# Side-chain swaps in a minibinder against CyaY

The target was the iron donor protein CyaY.

Target sequence: MLRRRLSGSSVSMTNQEYLHLADACLDRVANWLEGLDPEEVDYSTTDGMVSLDFPDGKKFVLNRQSGNSQMWLAAGVRAWHYNWSPESQAWLDDKDQHELYARIAEVVGEKIGRTVTL

Starting binder sequence: NLSGRKITEAQRRELRYNFISLEVLLRDKHPKPSIIKRLEKIKRAFESPYLIFNEYAAAKKEIVYLFRKYSNR

Predicted complex (target, then binder):
């Protein structure tokens, strides 16, 4: 598909812009997890990934996918792929456009048995 | 042409962490033996000290494909 650039329209995100946004996303989620009870959900971070660890031995993972300029969330048997939307200033699922942080709070809340917000 | 260059340690770490995400996704899906063999091949690739860029790109493409296939959506 030919991409057309118009005056005042959006431009493709550079890799540097993507990495900045992706790392800010990982940092925000890690900071949020630090405020939760580690006996309910603990976490670890590495370059490009936040792993959530639950008492039953299950894990959720949020990671960069630089190849597609996406963020990936794996939670149990489900996974989602998020594109950055400059219009919404949010990470939106590439199929149904739900918002990433709302989904993380939903799946973590379901897992630990109480409502949490990000 | 970068096809014959060794990858950086940053690229190796990225491949490893993308693989971990895929492994977490597949853990409870009981994938067929053929899928298990593909996972083992990807793992051997990023564990090799001699991985070159073309092999890295192929492994990354394979991870993306499998992750999307098994996203349960």
């Amino acid at each position: 598909m030919l991409r057309r650039r118009l005056s005042g329209s959006s431009v493709s995100m550079t890799n540097q812009e993507y990495l900045h946004l992706a790392d800010a996303c990982l940092d925000r989620v890690a900071n949020w997890l630090e405020g939760l009870d580690p006996e309910e959900v603990d976490y670890s971070t590495t370059d490009g990934m936040v792993s959530l660890d639950f008492p039953d031995g299950k894990k959720f993972v949020l990671n960069r996918q630089s190849g597609n300029s996406q963020m990936w969330l794996a939670a149990g048997v489900r996974a989602w792929h998020y594109n950055w939307s400059p219009e919404s200033q949010a990470w939106l699922d590439d199929k149904d456009q739900h918002e990433l942080y709302a989904r993380i709070a939903e799946v973590v809340g379901e897992k630990i048995g109480r409502t949490v917000t990000l | 042409n970068l096809s014959g260059r060794k990858i950086t340690e940053a690229q190796r770490r990225e491949l490893r962490y993308n693989f971990i995400s895929l492994e977490v996704l597949l853990r409870d899906k009981h994938p067929k033996p053929s899928i298990i063999k593909r996972l083992e091949k990807i793992k051997r690739a990023f564990e090799s000290p001699y991985l070159i860029f073309n092999e890295y790109a192929a492994a990354k493409k394979e991870i993306v494909y499998l992750f999307r296939k098994y996203s349960n959506r």

Every structure and binding outcome described here was computed, not measured.

## Binder helix 1 near target Asp47 and Asn63

Predicted engagement of the target intensified with the Y17N mutant. In the binder's helix 1, Tyr17 had lain against target Thr46, Asp47 and Met49. The smaller Asn17 stayed against Met49, hydrogen-bonded to the Asp47 backbone, and bonded through its own backbone to target Asn63. Binder Glu14 also reached target Arg64 and Ser66, although binder Asn18 and Ser71 lost hydrogen bonds. Removing the bulky ring may have let the helix settle more favorably. This mutant became the working design.

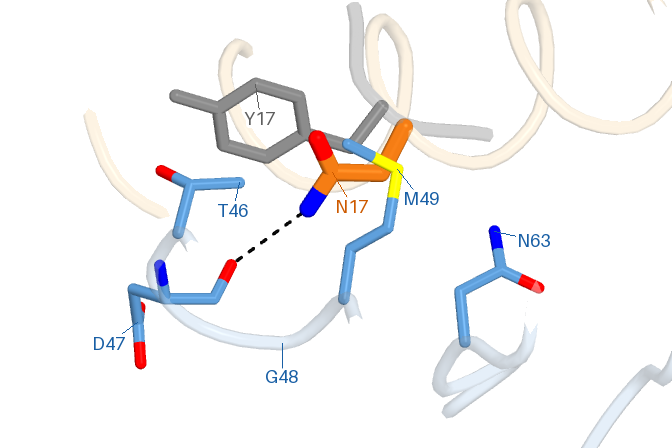
Y17N, with the old side chain in gray, the new one in orange, and target residues including Asp47, Met49 and Asn63 in blue. Throughout, dashed lines are the polar contacts of just the one model drawn; some don't hold up in repeat predictions, and the text doesn't count them.

When the binder was modified by S21T, its predicted affinity fell sharply. Thr21, in helix 1, kept serine's hydrogen bond to target Asn63 and added packing against that residue and Val61, but binder Glu14 lost its packing on target Arg64 and Ser66. The extra methyl group probably crowded a tight site and shifted the helix. The swap was dropped.

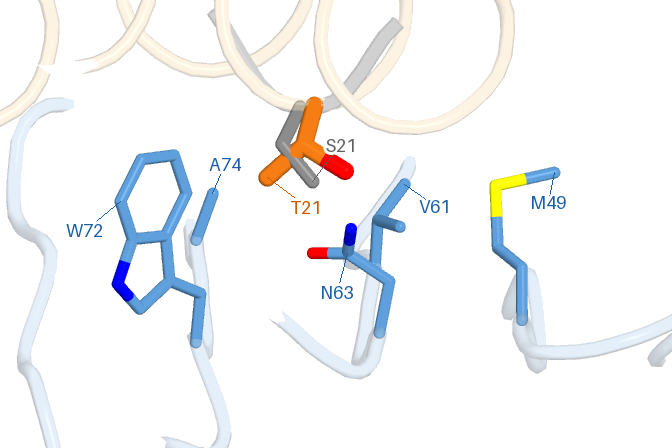
S21T with target Met49, Val61, Asn63, Trp72 and Ala74.

## Binder helix 3 near target His81

With R68Y, modelled binding improved over the working design. Arg68 had formed a salt bridge with target Asp94, hydrogen-bonded to Gln70 and rested against His81. Tyr68 kept these partners, with a hydrogen bond replacing the salt bridge. A positive charge thus appeared unnecessary, and a rigid ring tipped with a hydroxyl may have served the site better than a flexible chain. The swap was carried forward.

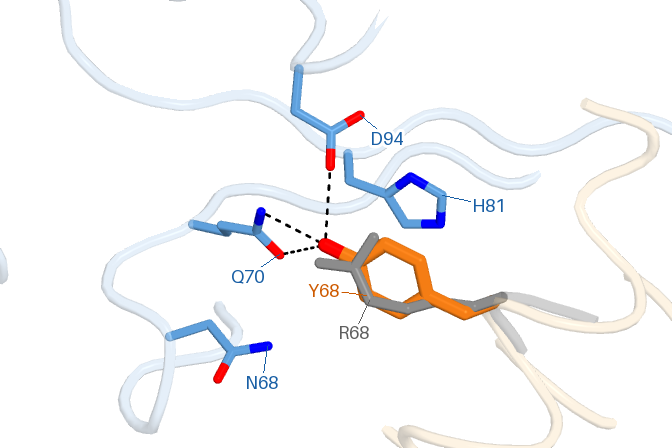
R68Y with target Asn68, Gln70, His81 and Asp94.

The model estimated that F67Y left binding essentially unchanged. Binder Phe67 sat among target Trp72, Ala74, Ala79 and His81. Tyrosine preserved that packing and added hydrogen bonds to the backbone of target Leu73 and Ala74, which perhaps only repaid the cost of taking its hydroxyl out of water. Phe67 was retained.

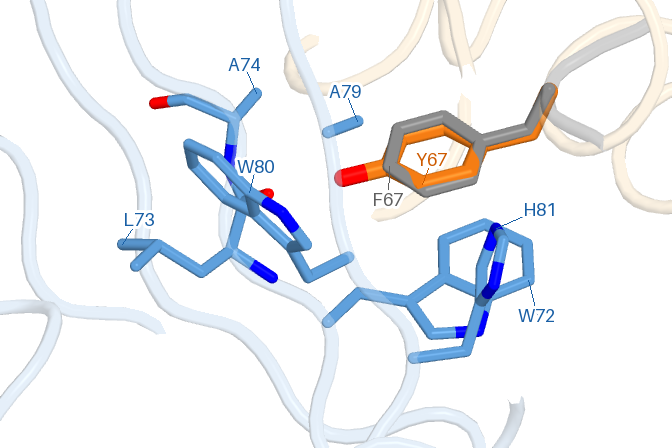
F67Y with target Trp72, Leu73, Ala74, Ala79 and His81.

## The binder's loops and the middle of helix 1

Compared with the working design, the binder carrying D28E showed no appreciable change in predicted affinity. Either acid at this loop position formed a salt bridge with target Lys58. The longer glutamate also touched target Gly76 and Val77, without evident benefit, and Asp28 stayed.

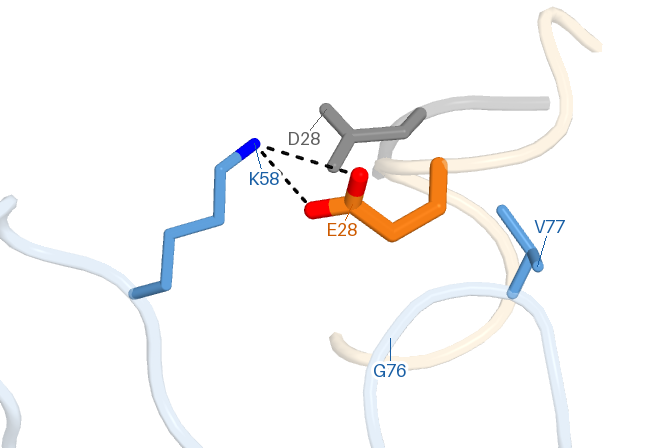
D28E with target Lys58, Gly76 and Val77.

The S21A mutant was predicted to be affinity-neutral. Alanine gave up the hydrogen bond to target Asn63 and only grazed that residue, Val61, Trp72 and Ala74. Set beside the threonine result, this suggested that small size mattered more at binder position 21 than the hydrogen bond did. Serine was kept.

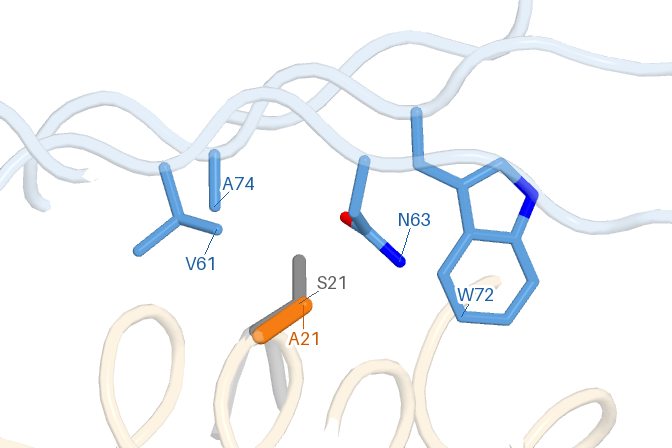
S21A with target Val61, Asn63, Trp72 and Ala74.

Computed engagement of the target persisted almost unchanged in the R5Q mutant. Neither arginine nor glutamine made a lasting target contact from this position in the binder's N-terminal loop, and the swap was not adopted.

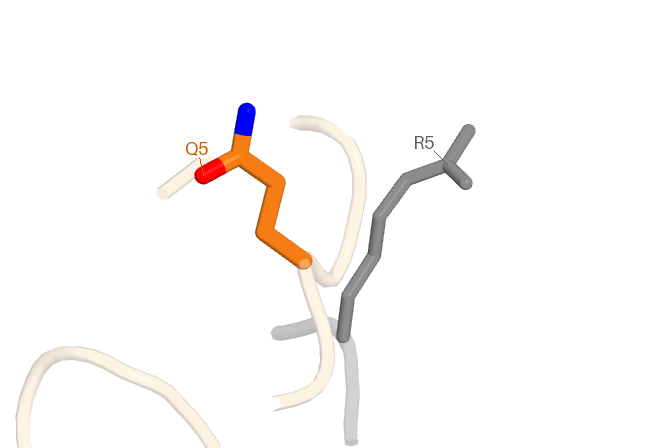
R5Q, with no target residue close enough to be drawn.

When the binder was altered by N1S, its predicted affinity held steady. Its first residue had no stable contact with the target in either form. A hydrogen bond appeared elsewhere, between binder Arg73 and target His81, but brought no clear gain. Asn1 remained.

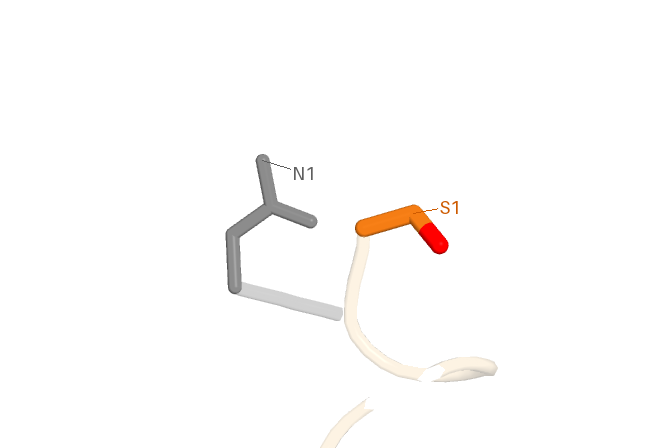
N1S, with the old binder laid onto the new pose and no target residue near enough to be drawn.

## Binder helices 1 and 3 across the target's strands

With A57S, K60M and I63V together, modelled binding improved over the working design. All three lay in helix 3. Before and after, position 57 had no persistent target contact, position 60 only brushed target Gln65, and position 63 leaned on target Trp72. New packing arose elsewhere, between binder Ser21 and target Val61 and between binder Val64 and target Gln65. The helices may have seated a little differently, but no single swap could be credited. All three entered the working design.

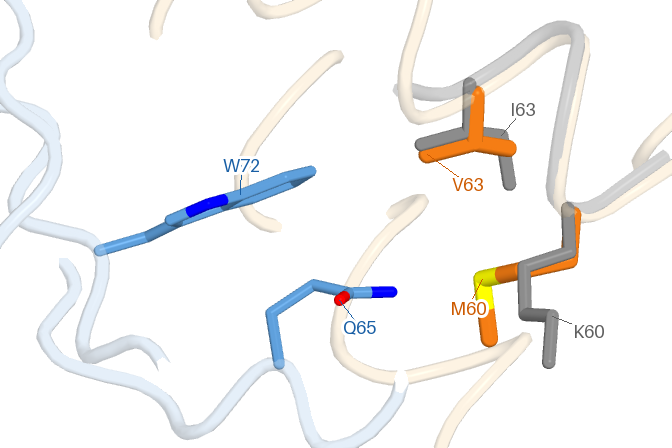
I63V and K60M with target Gln65 and Trp72.

The model estimated that L25G greatly diminished binding. From helix 1, Leu25 had covered target Val77, Arg78 and Ala79, whereas glycine made only glancing contact with Ala74 and Gly76. Binder Phe67 also lost its packing against target Ala74. The missing nonpolar surface was a likely cause, perhaps compounded by glycine's tendency to destabilize helices. Leucine was kept.

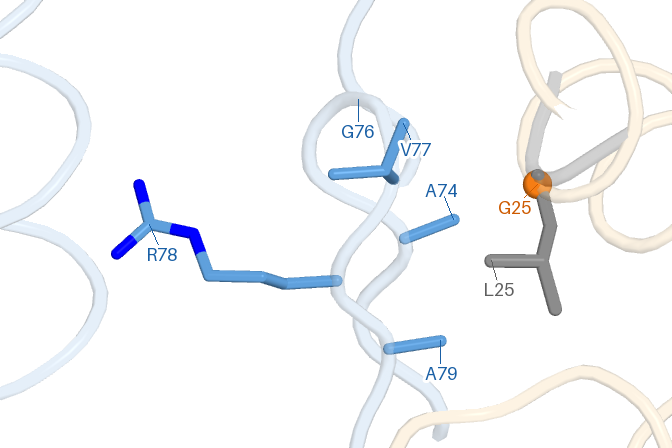
L25G with target Ala74, Gly76, Val77, Arg78 and Ala79.

Relative to the working design, the binder carrying S71F showed a large loss of predicted affinity. Ser71, late in helix 3, had rested on target Ala79 and hydrogen-bonded to His81. Phenylalanine lay against target Val77 and Ala79 but could not supply that bond, and binder Asn18 lost its bond to the target's Arg64 backbone. Because the Y17N mutant had improved despite losing the His81 bond, the ring's bulk was probably the greater problem. The swap was discarded.

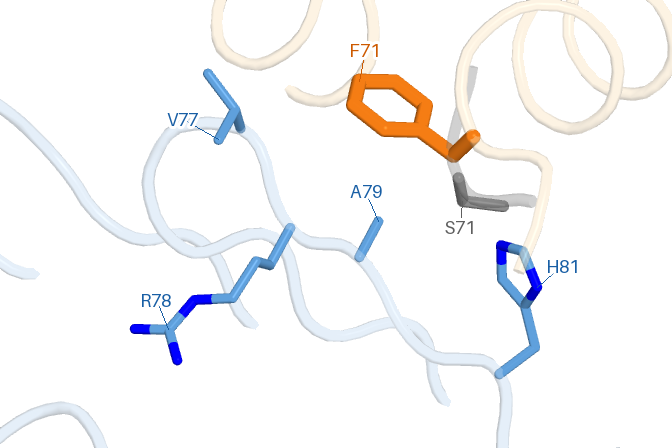
S71F with target Val77, Arg78, Ala79 and His81.

The F67W mutant was computed to be affinity-reducing. Tryptophan still met target Trp72, Ala74 and Ala79, reached Leu73 and hydrogen-bonded to His81. However, binder Ser71 lost its own bond to His81, and binder Val64 came away from target Gln65. The larger ring seemed to fit at its neighbors' expense, and Phe67 stayed.

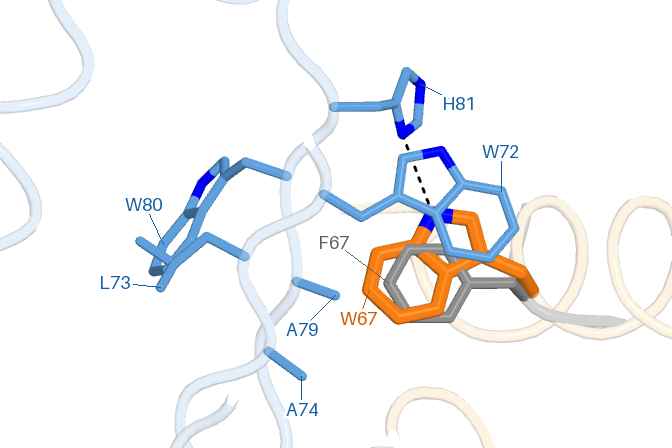
F67W with target Trp72, Leu73, Ala74, Ala79 and His81.

Predicted engagement of the target waned with the N18Q mutant. In helix 1, Asn18 had hydrogen-bonded to target Gln65 and the Arg64 backbone while touching Trp72. Glutamine kept the Gln65 and Trp72 contacts but exchanged Arg64 for target Asn63, which lost its bond to binder Ser21. The added methylene apparently carried the amide to a less useful spot. Asparagine was retained.

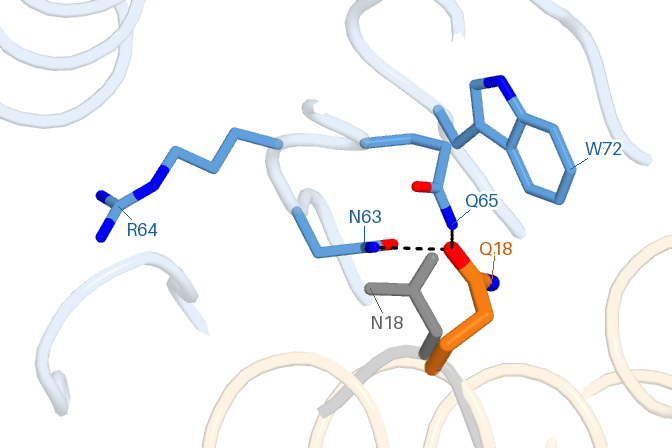
N18Q with target Asn63, Arg64, Gln65 and Trp72.

Once the binder was modified by F67V, its predicted affinity fell. Valine still touched target Trp72 and His81 but no longer reached Ala74 or Ala79, and binder Asn18 and Ser21 lost hydrogen bonds. Together with the tyrosine and tryptophan mutants, this pointed to a site sized for a single aromatic ring. The swap was dropped.

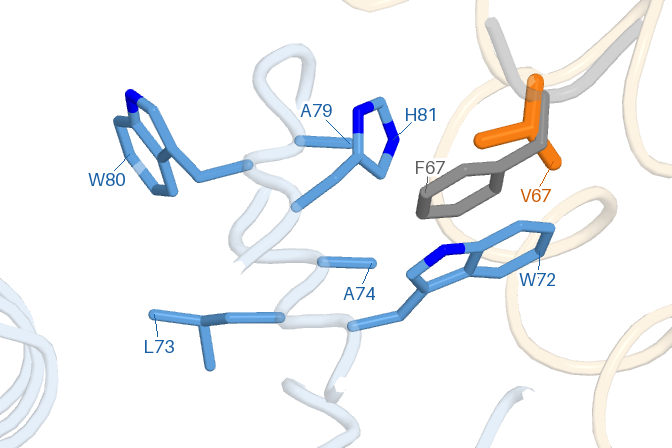
F67V with target Trp72, Ala74, Ala79 and His81.

With S21N, modelled binding deteriorated severely against the working design. Asn21 kept serine's contacts with target Val61 and Asn63 and added hydrogen bonds to the backbone of Val61 and Trp72. Meanwhile, target Gln65 lost its bond to binder Asn18 and its packing with binder Val64. As with threonine, a larger residue gained contacts locally while apparently disturbing the wider fit. Serine remained.

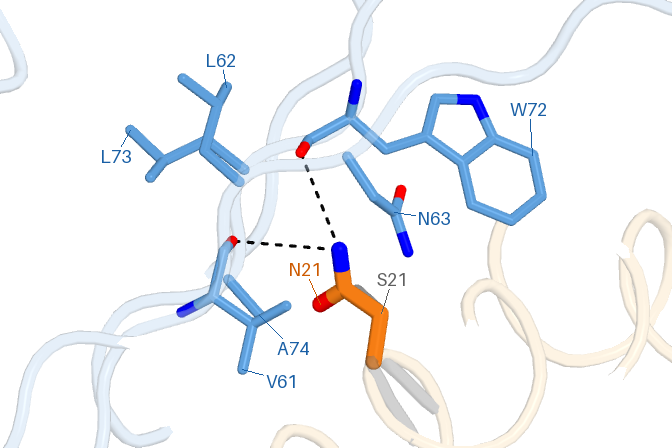
S21N with target Val61, Asn63, Trp72 and Ala74.

The model estimated that S21E, F67R and Y68E together greatly diminished binding. The binder could not be placed on the target with confidence, so no new contacts could explain the result. Plausibly, the swaps forced charges into the snug sites at binder positions 21 and 67 and set an acid near target Asp94, but their effects could not be separated. None was kept.

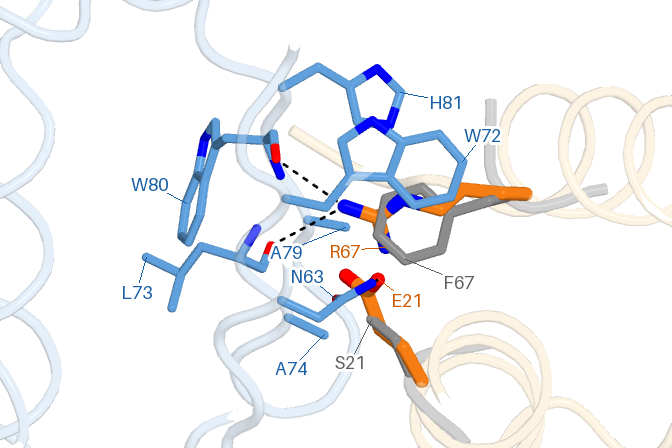
F67R and S21E with target Asn63, Trp72, Ala74, Ala79 and His81.

Compared with the working design, the binder carrying S21F, F67R and S71T showed a steep loss of predicted affinity. Phe21 spread across target Val61, Trp72, Leu73, Ala74 and Ala79, without serine's bond to Asn63. Arg67 hydrogen-bonded to target His81 but did not pack against Ala74, while Thr71 lost the His81 bond and scarcely reached Ala79. Binder Glu14 and Asn18 also lost polar links to target Arg64. Crowding at position 21 would fit the earlier mutants, though any of the swaps could have contributed. All were discarded.

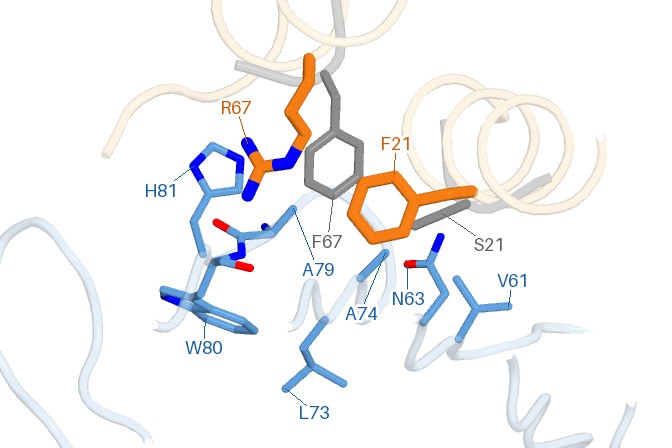
F67R and S21F with target Val61, Asn63, Ala74, Ala79 and His81.

## The binder loop beside target Val77

The K29M mutant was classed as affinity-neutral in the predictions. Lys29 had lain against target Val77 and hydrogen-bonded to its backbone. Methionine kept only the packing, which suggested that the bond contributed little. The swap was not adopted.

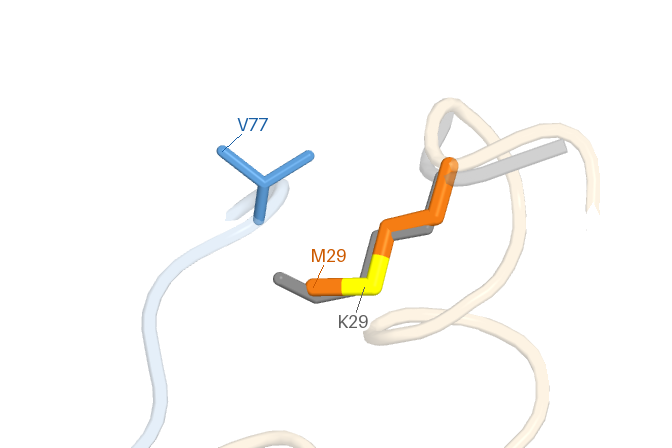
K29M with target Val77.

## The interface as a whole

The best design carried Y17N, R68Y, A57S, K60M and I63V. It was predicted to bind far better than the starting binder, and its interface was modelled with confidence.

Final binder sequence: NLSGRKITEAQRRELRNNFISLEVLLRDKHPKPSIIKRLEKIKRAFESPYLIFNEYSAAMKEVVYLFYKYSNR

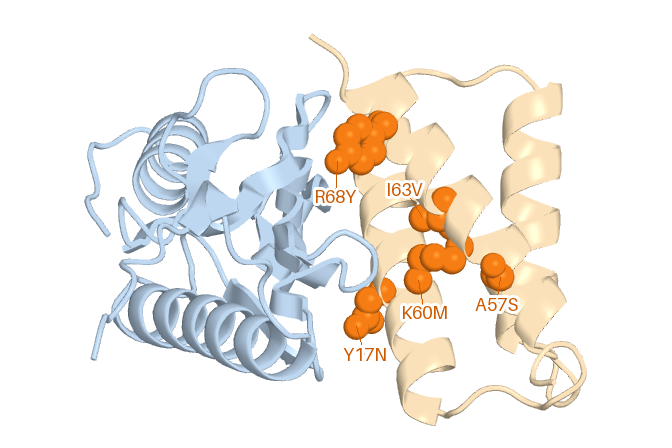
The final complex, with the target in pale blue, the binder in pale orange, and side chains that differ from the start as orange spheres.

The predictions favored a binder that laid helices 1 and 3 closely over the target's strands. At the nonpolar center, they favored phenylalanine or tyrosine at binder position 67, among target Trp72, Ala74, Ala79 and His81, and leucine at 25, over target Val77 to Ala79. Binder Val63 and Val64 added packing against target Trp72. Small residues suited the tight spots, with serine or alanine at binder position 21 and serine at 71.

Around this center, the predictions favored asparagine at binder positions 17 and 18, where short amides reached the target's backbone, and tyrosine at 68, facing target Gln70 and Asp94. Salt bridges joined binder Arg13, Glu14 and Asp28 to target Asp47, Arg64 and Lys58, respectively, although the need for those charges was not tested. The swaps at binder loop positions 1, 5, 28 and 29 made little difference.

The changes to avoid, by these predictions, were residues larger than serine at binder position 21, glycine at 25, a bulky ring at 71, and tryptophan or valine at 67. Extra local contacts were a poor guide to predicted binding when they came at the cost of the fit elsewhere.